Fitting a nanobody to a dehydratase

A surface that mixes prolines and a methionine with small polar residues and charges of both signs poses an awkward chemical problem. A binder has to cover the greasy parts while finding partners for the polar groups it takes away from water. The surface here belonged to hydroxymyristoyl-ACP dehydratase from Gammaproteobacteria, and the binder was a nanobody. All structures and outcomes below are model predictions, untested by experiment.

Target sequence: MTVTNNAASHRISDQHPALPGHFPNRPIVPAVVILSTLFNELADKYPNWQLCGIKKLKLLLPLQANQAFTVSFDDIKNNGLRFKCWIEDPTPMPIEAATPSTLMAEGHLKLKPARV

Starting nanobody: QVQLVESGGGLVQTGDSLRLSCAASGRTSSISKMGWFRQAPGKERELVAAIYWDGGDTYYADFAKGRFTISRDNAKNMLYLRMSSLKPEDTAVYYCAARARVIIGGELWRITYWGQGTQVTVSS

Modelled complex:
Amino acid sequence: MTVTNNAASHRISDQHPALPGHFPNRPIVPAVVILSTLFNELADKYPNWQLCGIKKLKLLLPLQANQAFTVSFDDIKNNGLRFKCWIEDPTPMPIEAATPSTLMAEGHLKLKPARV
Amino acid sequence: QVQLVESGGGLVQTGDSLRLSCAASGRTSSISKMGWFRQAPGKERELVAAIYWDGGDTYYADFAKGRFTISRDNAKNMLYLRMSSLKPEDTAVYYCAARARVIIGGELWRITYWGQGTQVTVSS
């Protein structure tokens, strides 16, 4: 199975129920909320697979409320799926020909086939 | 690779309307944003309007607000710019641009693809 790179942009509203009690100015998004977003995208893109564990999770940068990010998945291999989360460039359309994205998180998921 | 082909340019009079079209082809599923730029003779290329391919959020340069409308048809992979109340200072080559996500060596890159441009000339 080949993962496409057409991942939607995500952002966590500063009105999200998990945020109001943590950081009143520019709240930092808790890891569990980032993971929920990731798992929803996984279910959409890989409906024939179920998550059964997390082999690795590394949070490299904090995510602020209203800060957009993109999830990318590698190919599924040996019931594993590597992922990365990238902070989106806020520029509406930069003129620069090519720019690298900033890695925010990465990890390795353990999957199993879904019962059909 | 993404290919972009503009159409709809031409010679019009002050106050006229014109619609530009841009057909996208190739790996269009990788596109995250599209936009229109323009470049008048002797000037630098400048952003006119942009649209997020998912969600549809838009951006307009100050000179375009209230006169220009960017829109898209994702099913047809088309981008549009409707220009109204055109002025001689709108005379330029208009370029379609697409920003796409590409994985190179395990890193996510954002690459801009350009169309060939379409000339818009507004006479007084």

Numbering is sequential along each chain, with no antibody scheme applied. Initially, the binder's K33, F37, L47 and A50 surrounded target M93, while its third binding loop, CDR3, ran along target residues E96 to S101. Every replacement was made in the nanobody, and each trial was compared with the baseline, the best design up to that point.

Trial 1. Changing D to E at position 54 and T to P at position 112 gave a predicted loss. In CDR3, T112 had hydrogen-bonded to the backbone of target E96 and A97, whereas proline only rested against target A97 and A98. Proline has no backbone NH to donate, which may have outweighed the contact that E54, in CDR2, made with target S9.

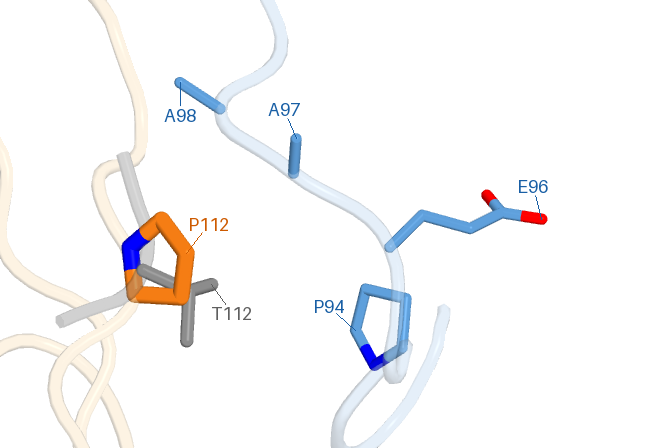
T to P at position 112 near target E96, A97 and A98, with the old side chain gray, the new one orange and target residues blue. The close-ups each come from a single predicted structure, whose polar contacts are dashed; the text goes by what most predictions agree on, which may be fewer bonds.

Trial 2. With D to S at position 54, R to L at position 99 and W to T at position 109, predicted affinity decreased. In CDR3, L99 kept arginine's contact with target M93 and P94 but could not reproduce its hydrogen bonds to target E96, A97 and T99. Tryptophan had covered target A98 to P100, while the smaller T109 reached only A98. Either change could have mattered, and S54 found no lasting partner.

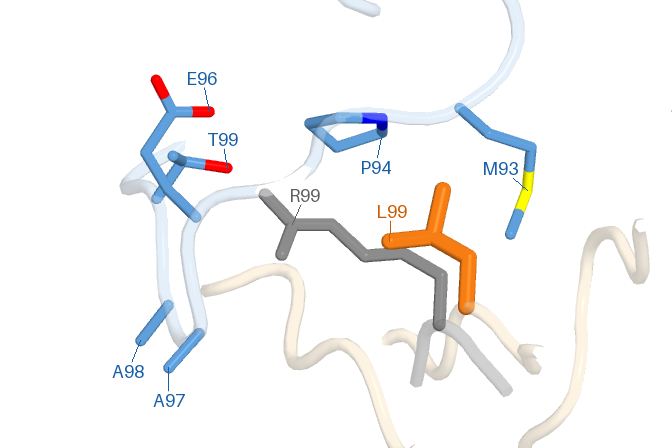
R to L at position 99 beside target M93, P94, E96 and T99.

Trial 3. The variant with G to A at position 106 and T to E at position 112 was expected to be a much weaker binder. No reliable bound arrangement emerged, so the cause was uncertain. G106 had bonded through its backbone to target K84, and T112 had lain beside target E96, where another acid might be unwelcome.

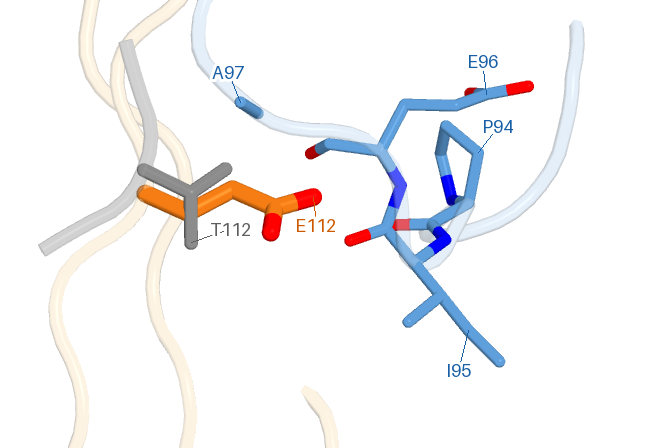
T to E at position 112 with target P94, I95, E96 and A97.

Trial 4. Replacing R with A at position 101 and I with L at position 103, both in CDR3, brought a predicted gain. Alanine gave up arginine's salt bridge to target E88 and its contacts with target A7 and T70, apart from grazing A7. However, binder S32 and K33 now engaged E88, and L103 settled against target S72, which isoleucine had only brushed. Removing the bulky arginine may have made room for them. Both replacements entered the baseline.

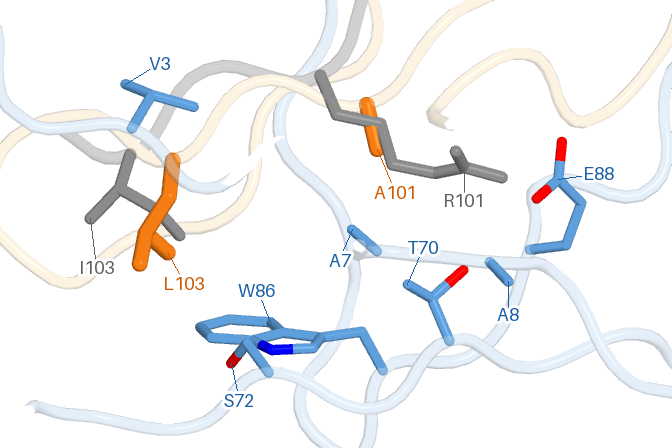
R to A at position 101 and I to L at position 103 among target A7, T70, S72 and E88.

Trial 5. Predicted affinity was essentially unchanged by S to N at position 29, I to T at position 104 and L to V at position 108. N29, in CDR1, gained a backbone hydrogen bond with target S9, while T104 lost isoleucine's contact with target M1. Valine preserved leucine's contacts with target T70, W86 and S101, suggesting that position 108 did not need leucine's length. The baseline stayed.

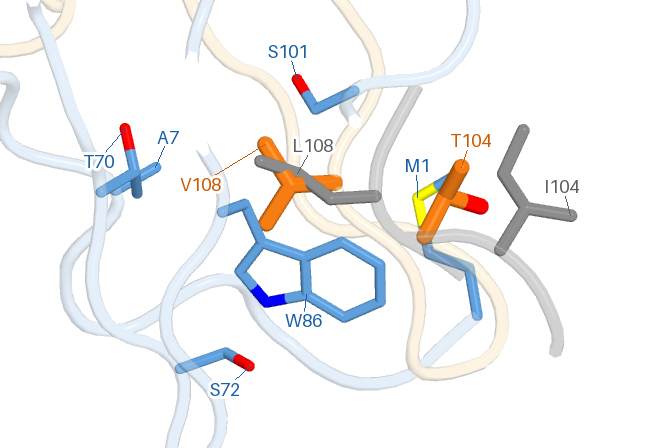
L to V at position 108 and I to T at position 104 with target M1, T70, W86 and S101.

Trial 6. K to Y at position 33 and Y to F at position 59 produced a predicted loss. The CDR1 lysine had formed a salt bridge with target E88, bonded to the backbone of target D89 and T91, and lain against target P92 and M93. Tyrosine kept only the M93 contact, probably because a neutral ring cannot stand in for a flexible chain with a charged tip. In CDR2, F59 also lost its hold on target P92.

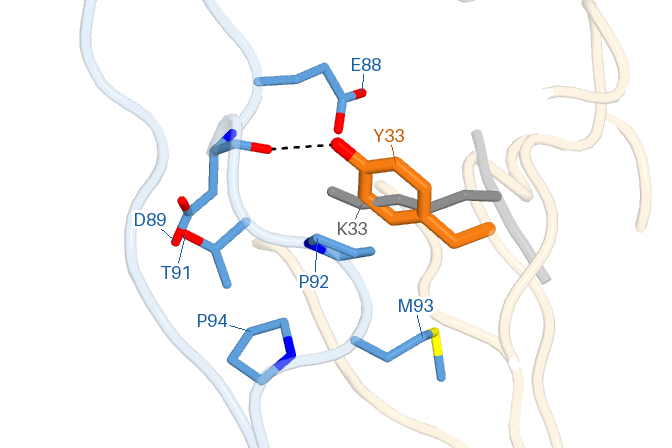
K to Y at position 33 beside target E88, D89, T91, P92 and M93.

Trial 7. After M to Q at position 34 and L to E at position 108, the design was expected to be a stronger binder. Position 34 only skimmed target M93 with either residue. E108 kept the backbone pairing with target S101 and the contact with target W86, and hydrogen-bonded to the hydroxyl-bearing target T70 and S101. A polar group plausibly suited that spot, although binder S30, I31 and W53 also gained contacts with target S9. Both replacements were carried forward.

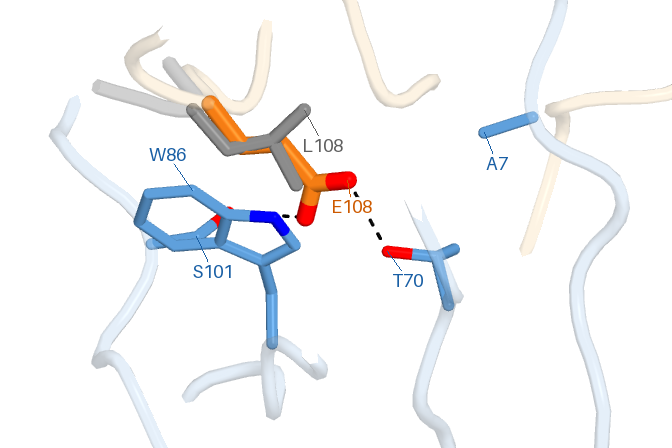
L to E at position 108 near target T70, W86 and S101.

Trial 8. G to L at position 56 and G to V at position 106 made little difference to predicted affinity. L56, in CDR2, leaned on target R11, and V106 made a backbone hydrogen bond to target K84, where the glycines had had little contact. Binder S30 and I31 lost their bonds to target S9, perhaps cancelling any benefit. Neither replacement was kept.

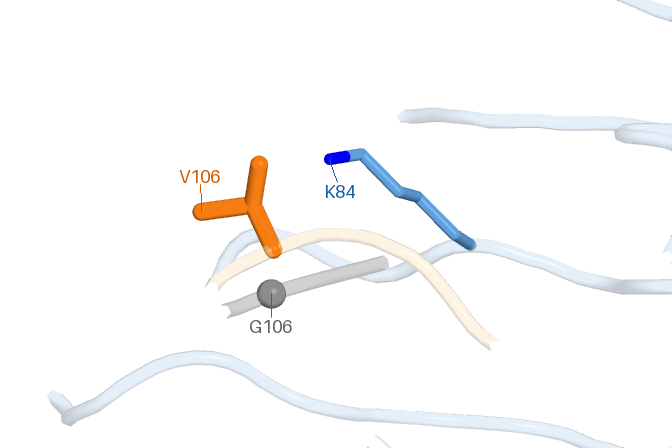
G to V at position 106 next to target K84.

Trial 9. Predicted affinity decreased with R to Y at position 99 and I to Y at position 104. Y99 still met target M93, P94 and T99 and also touched target E88, but it lost the bond to the backbone of target E96. It also lacked a positive charge, which may matter in this acidic neighborhood. Position 104 exchanged target M1 for V3, and its share in the result was unclear.

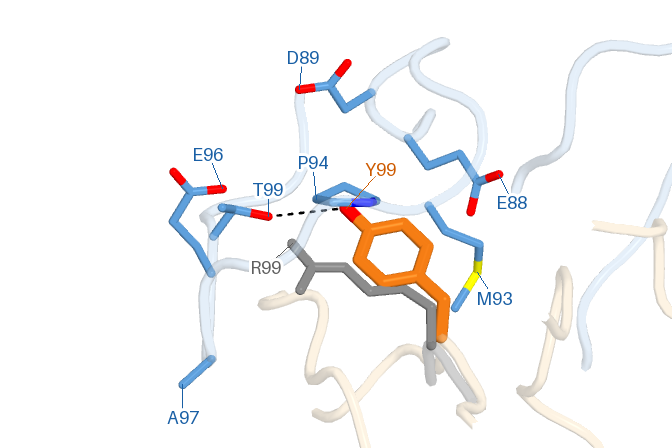
R to Y at position 99 among target E88, M93, P94, E96 and T99.

Trial 10. A predicted loss followed S to D at position 32 and D to E at position 54. Serine had hydrogen-bonded to target E88, whereas aspartate put a negative charge beside that acid. D54, which by now formed a salt bridge with target R11, gave way to a glutamate that merely lay against it. Both changes looked electrostatically unfavorable, despite a new salt bridge between binder R99 and target E88.

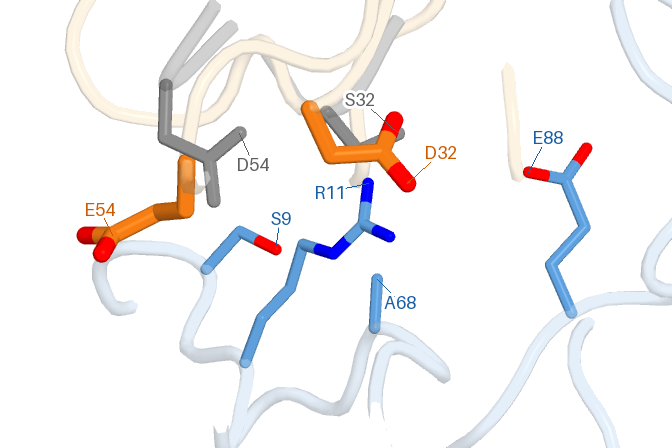
S to D at position 32 and D to E at position 54 with target S9, R11 and E88.

Trial 11. Y to N at position 52 together with L to F at position 103 was expected to yield a weaker binder. N52, in CDR2, still touched target R11. F103 went beyond leucine's contact with target S72, reaching target A7 and W86 and pairing with the backbone of target T4. Binder S30, I31 and W53 lost target S9, but the contacts did not clearly explain the result.

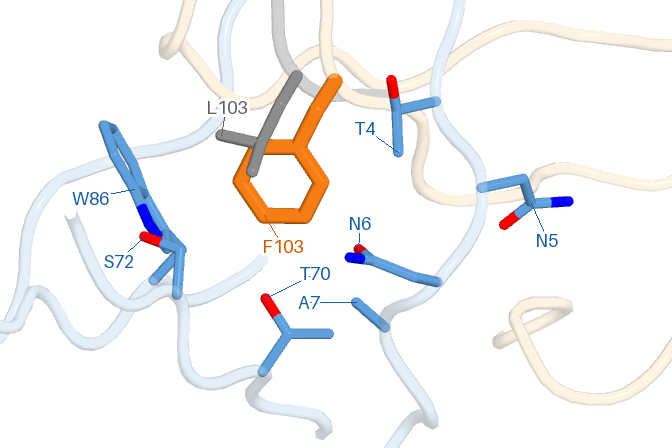
L to F at position 103 near target T4, A7, S72 and W86.

Trial 12. Combining Y to N at position 52, E to L at position 108 and T to I at position 112 led to a predicted loss. N52 hardly reached target R11, and L108 gave up the hydrogen bond to target T70. I112 kept the backbone pairing with target A97 and added nonpolar contacts, but lost the bond to target E96. Binder K33 also lost its salt bridge with target E88, so the cost may have been spread across several polar interactions.

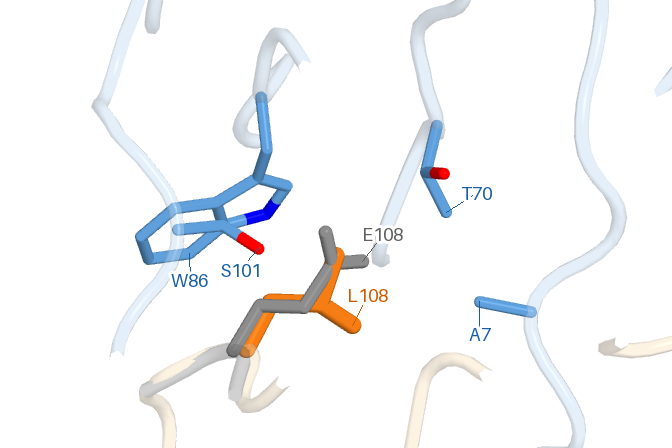
E to L at position 108 beside target T70, W86 and S101.

Trial 13. With R to Y at position 99 and L to E at position 103, predicted affinity decreased sharply. The complex could not be modelled with confidence. The same tyrosine had accompanied a smaller loss in trial 9, hinting that a charge in place of the leucine against target S72 added to the damage.

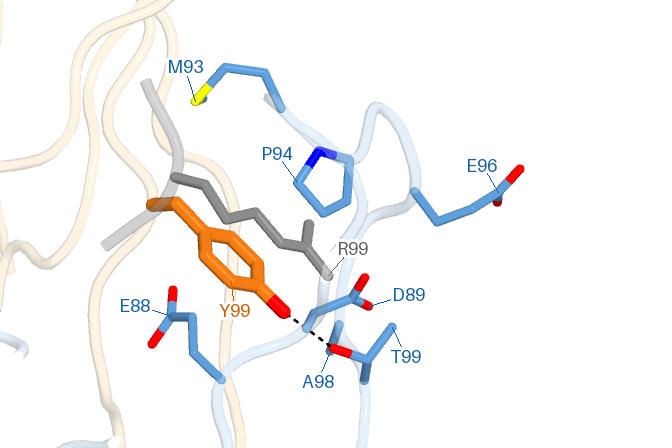
R to Y at position 99 with target E88, M93, P94 and E96.

Trial 14. R to G at position 99 and G to L at position 105 resulted in a large predicted loss. No trustworthy structure was obtained. Glycine removed the side chain that had spanned target M93, P94, E96 and T99, while leucine might have restricted CDR3 at a point that had only grazed target T2. Both explanations remained tentative.

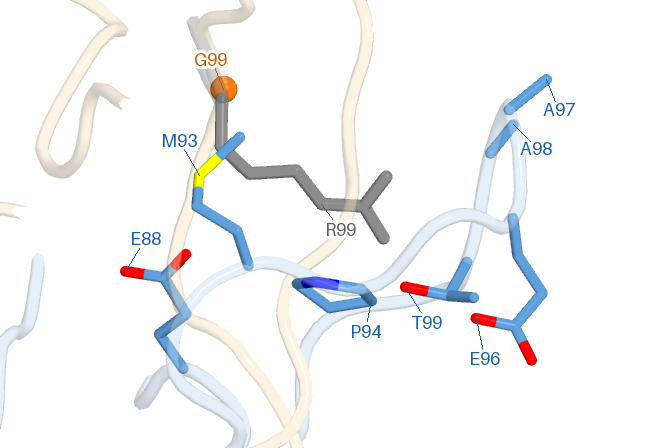
R to G at position 99, laid onto the earlier design's pose near target M93, P94, E96 and T99.

Trial 15. The design carrying D to E at position 54 and Y to Q at position 59 was expected to be a weaker binder. As in trial 10, E54 stayed against target R11 without the salt bridge, this time bonding to it through the backbone. Its extra methylene may have misplaced the charge. Q59 still touched target P92, though without a ring to set against the proline.

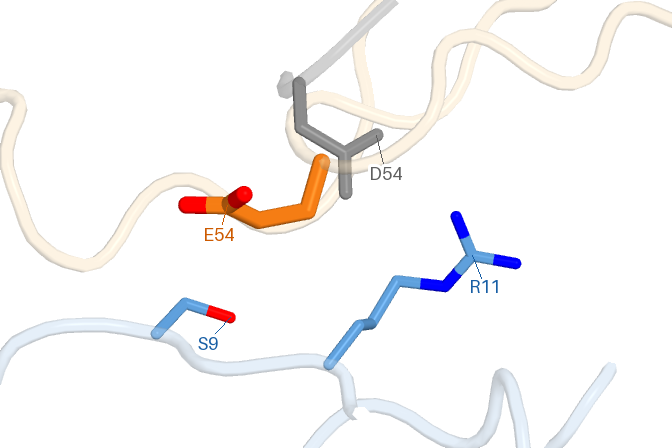
D to E at position 54 near target S9 and R11.

Trial 16. For I to L at position 31 and Y to W at position 59, predicted affinity held about steady. Position 31, in CDR1, bonded to target S9 through its backbone, which leucine could do equally well. Tryptophan covered target P92 as tyrosine had, and the baseline was retained.

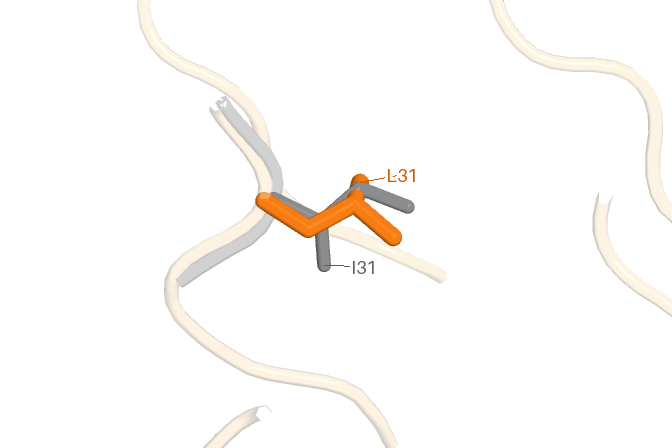
I to L at position 31, with no target residue close enough to be drawn.

Trial 17. Predicted affinity increased with Y to R at position 52, G to S at position 106 and E to S at position 108. S108 kept glutamate's hydrogen bonds to target T70 and S101 without its charge, and S106 added a backbone bond to target S72. R52 retained contact with target R11 and reached target N66, but sat near the positive charges of target R11 and R26. Nearby acids, binder D54 and D57, may have eased that repulsion. The bonds from binder S30 and I31 to target S9 disappeared, so they seemed dispensable. All three replacements joined the baseline.

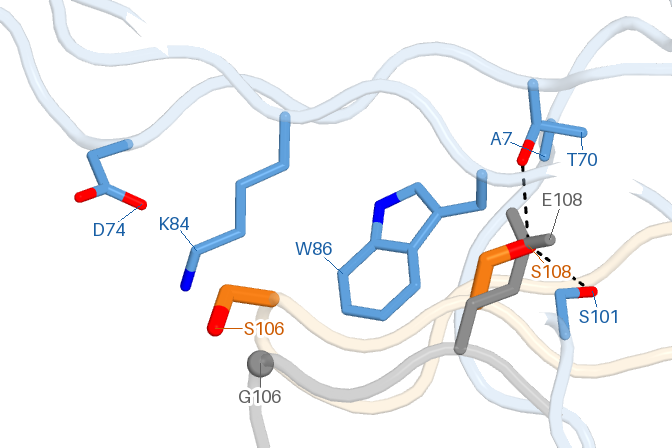
E to S at position 108 and G to S at position 106 with target T70, K84, W86 and S101.

Trial 18. S to N at position 29 and R to L at position 110 came with a predicted loss. N29 kept serine's backbone bond with target S9. In CDR3, L110 preserved the backbone pairing with target T99 but lost arginine's hydrogen bond to target S9 and placed a greasy group against target E88 and D89. Since N29 had appeared in a neutral variant in trial 5, position 110 was the likelier cause.

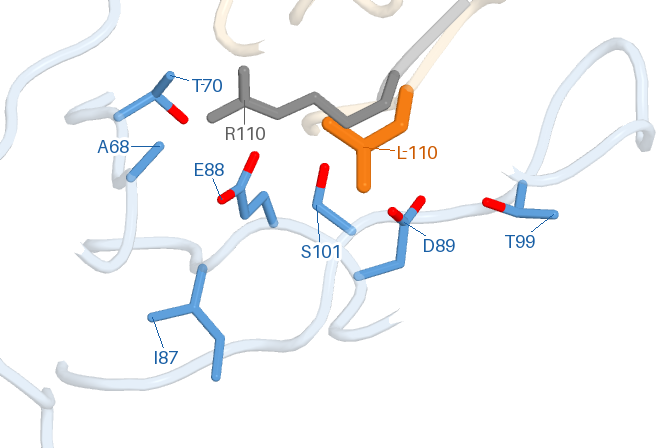
R to L at position 110 among target E88, D89, T99 and S101.

Trial 19. Exchanging R for K at position 27 and R for Y at position 52 decreased predicted affinity. In CDR1, K27 still touched target N6 but lost arginine's bond to the backbone of target N5. Y52 removed the like-charge pairing with target R11 and R26 but no longer reached target N66. Relieving the apparent repulsion was not enough to improve this variant, although the two replacements could not be separated.

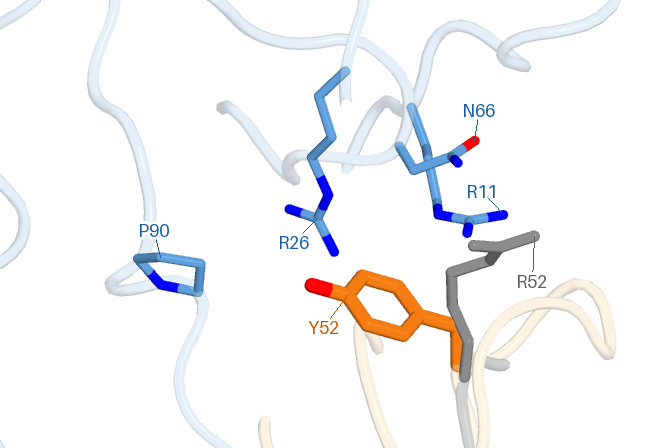
R to Y at position 52 near target R11, R26 and N66.

The best design came from trial 17. It had a confidently modelled interface and was expected to be a much stronger binder than the start. It carried M to Q at position 34, Y to R at 52, R to A at 101, I to L at 103, G to S at 106 and L to S at 108.

Final nanobody: QVQLVESGGGLVQTGDSLRLSCAASGRTSSISKQGWFRQAPGKERELVAAIRWDGGDTYYADFAKGRFTISRDNAKNMLYLRMSSLKPEDTAVYYCAARAAVLIGSESWRITYWGQGTQVTVSS

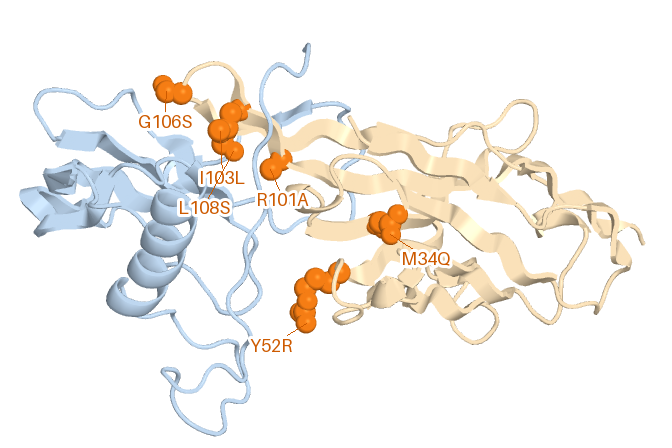
The whole final complex, with the target pale blue, the binder pale orange and side chains that differ from the start as orange spheres.

Because replacements always came in groups, the preferences at single positions are inferences. The predictions favor enclosing target P92 and M93 with binder F37, L47 and A50, plus tyrosine or tryptophan at 59. Around target E88 to T99, they favor long, positive side chains that combine packing with hydrogen bonding: binder K33, R99 and R110. Binder S32 supplies a neutral partner for target E88.

Along CDR3, they favor backbone pairing from binder positions 108, 110 and 112 to target S101, T99 and A97. The preferred side chains are a polar one at 108, a broad ring at 109 over target A98 to P100, and threonine at 112, with a small residue at 101 and leucine at 103. At the target's basic patch, binder D54 and D57 pair with target R11 and R26, and an arginine at 52 is accommodated.

The predictions argue against removing the positive charge at binder position 33, 99 or 110, placing an acid at 32, 103 or 112, lengthening D54 to glutamate, or interrupting the backbone pairing at 112 with proline.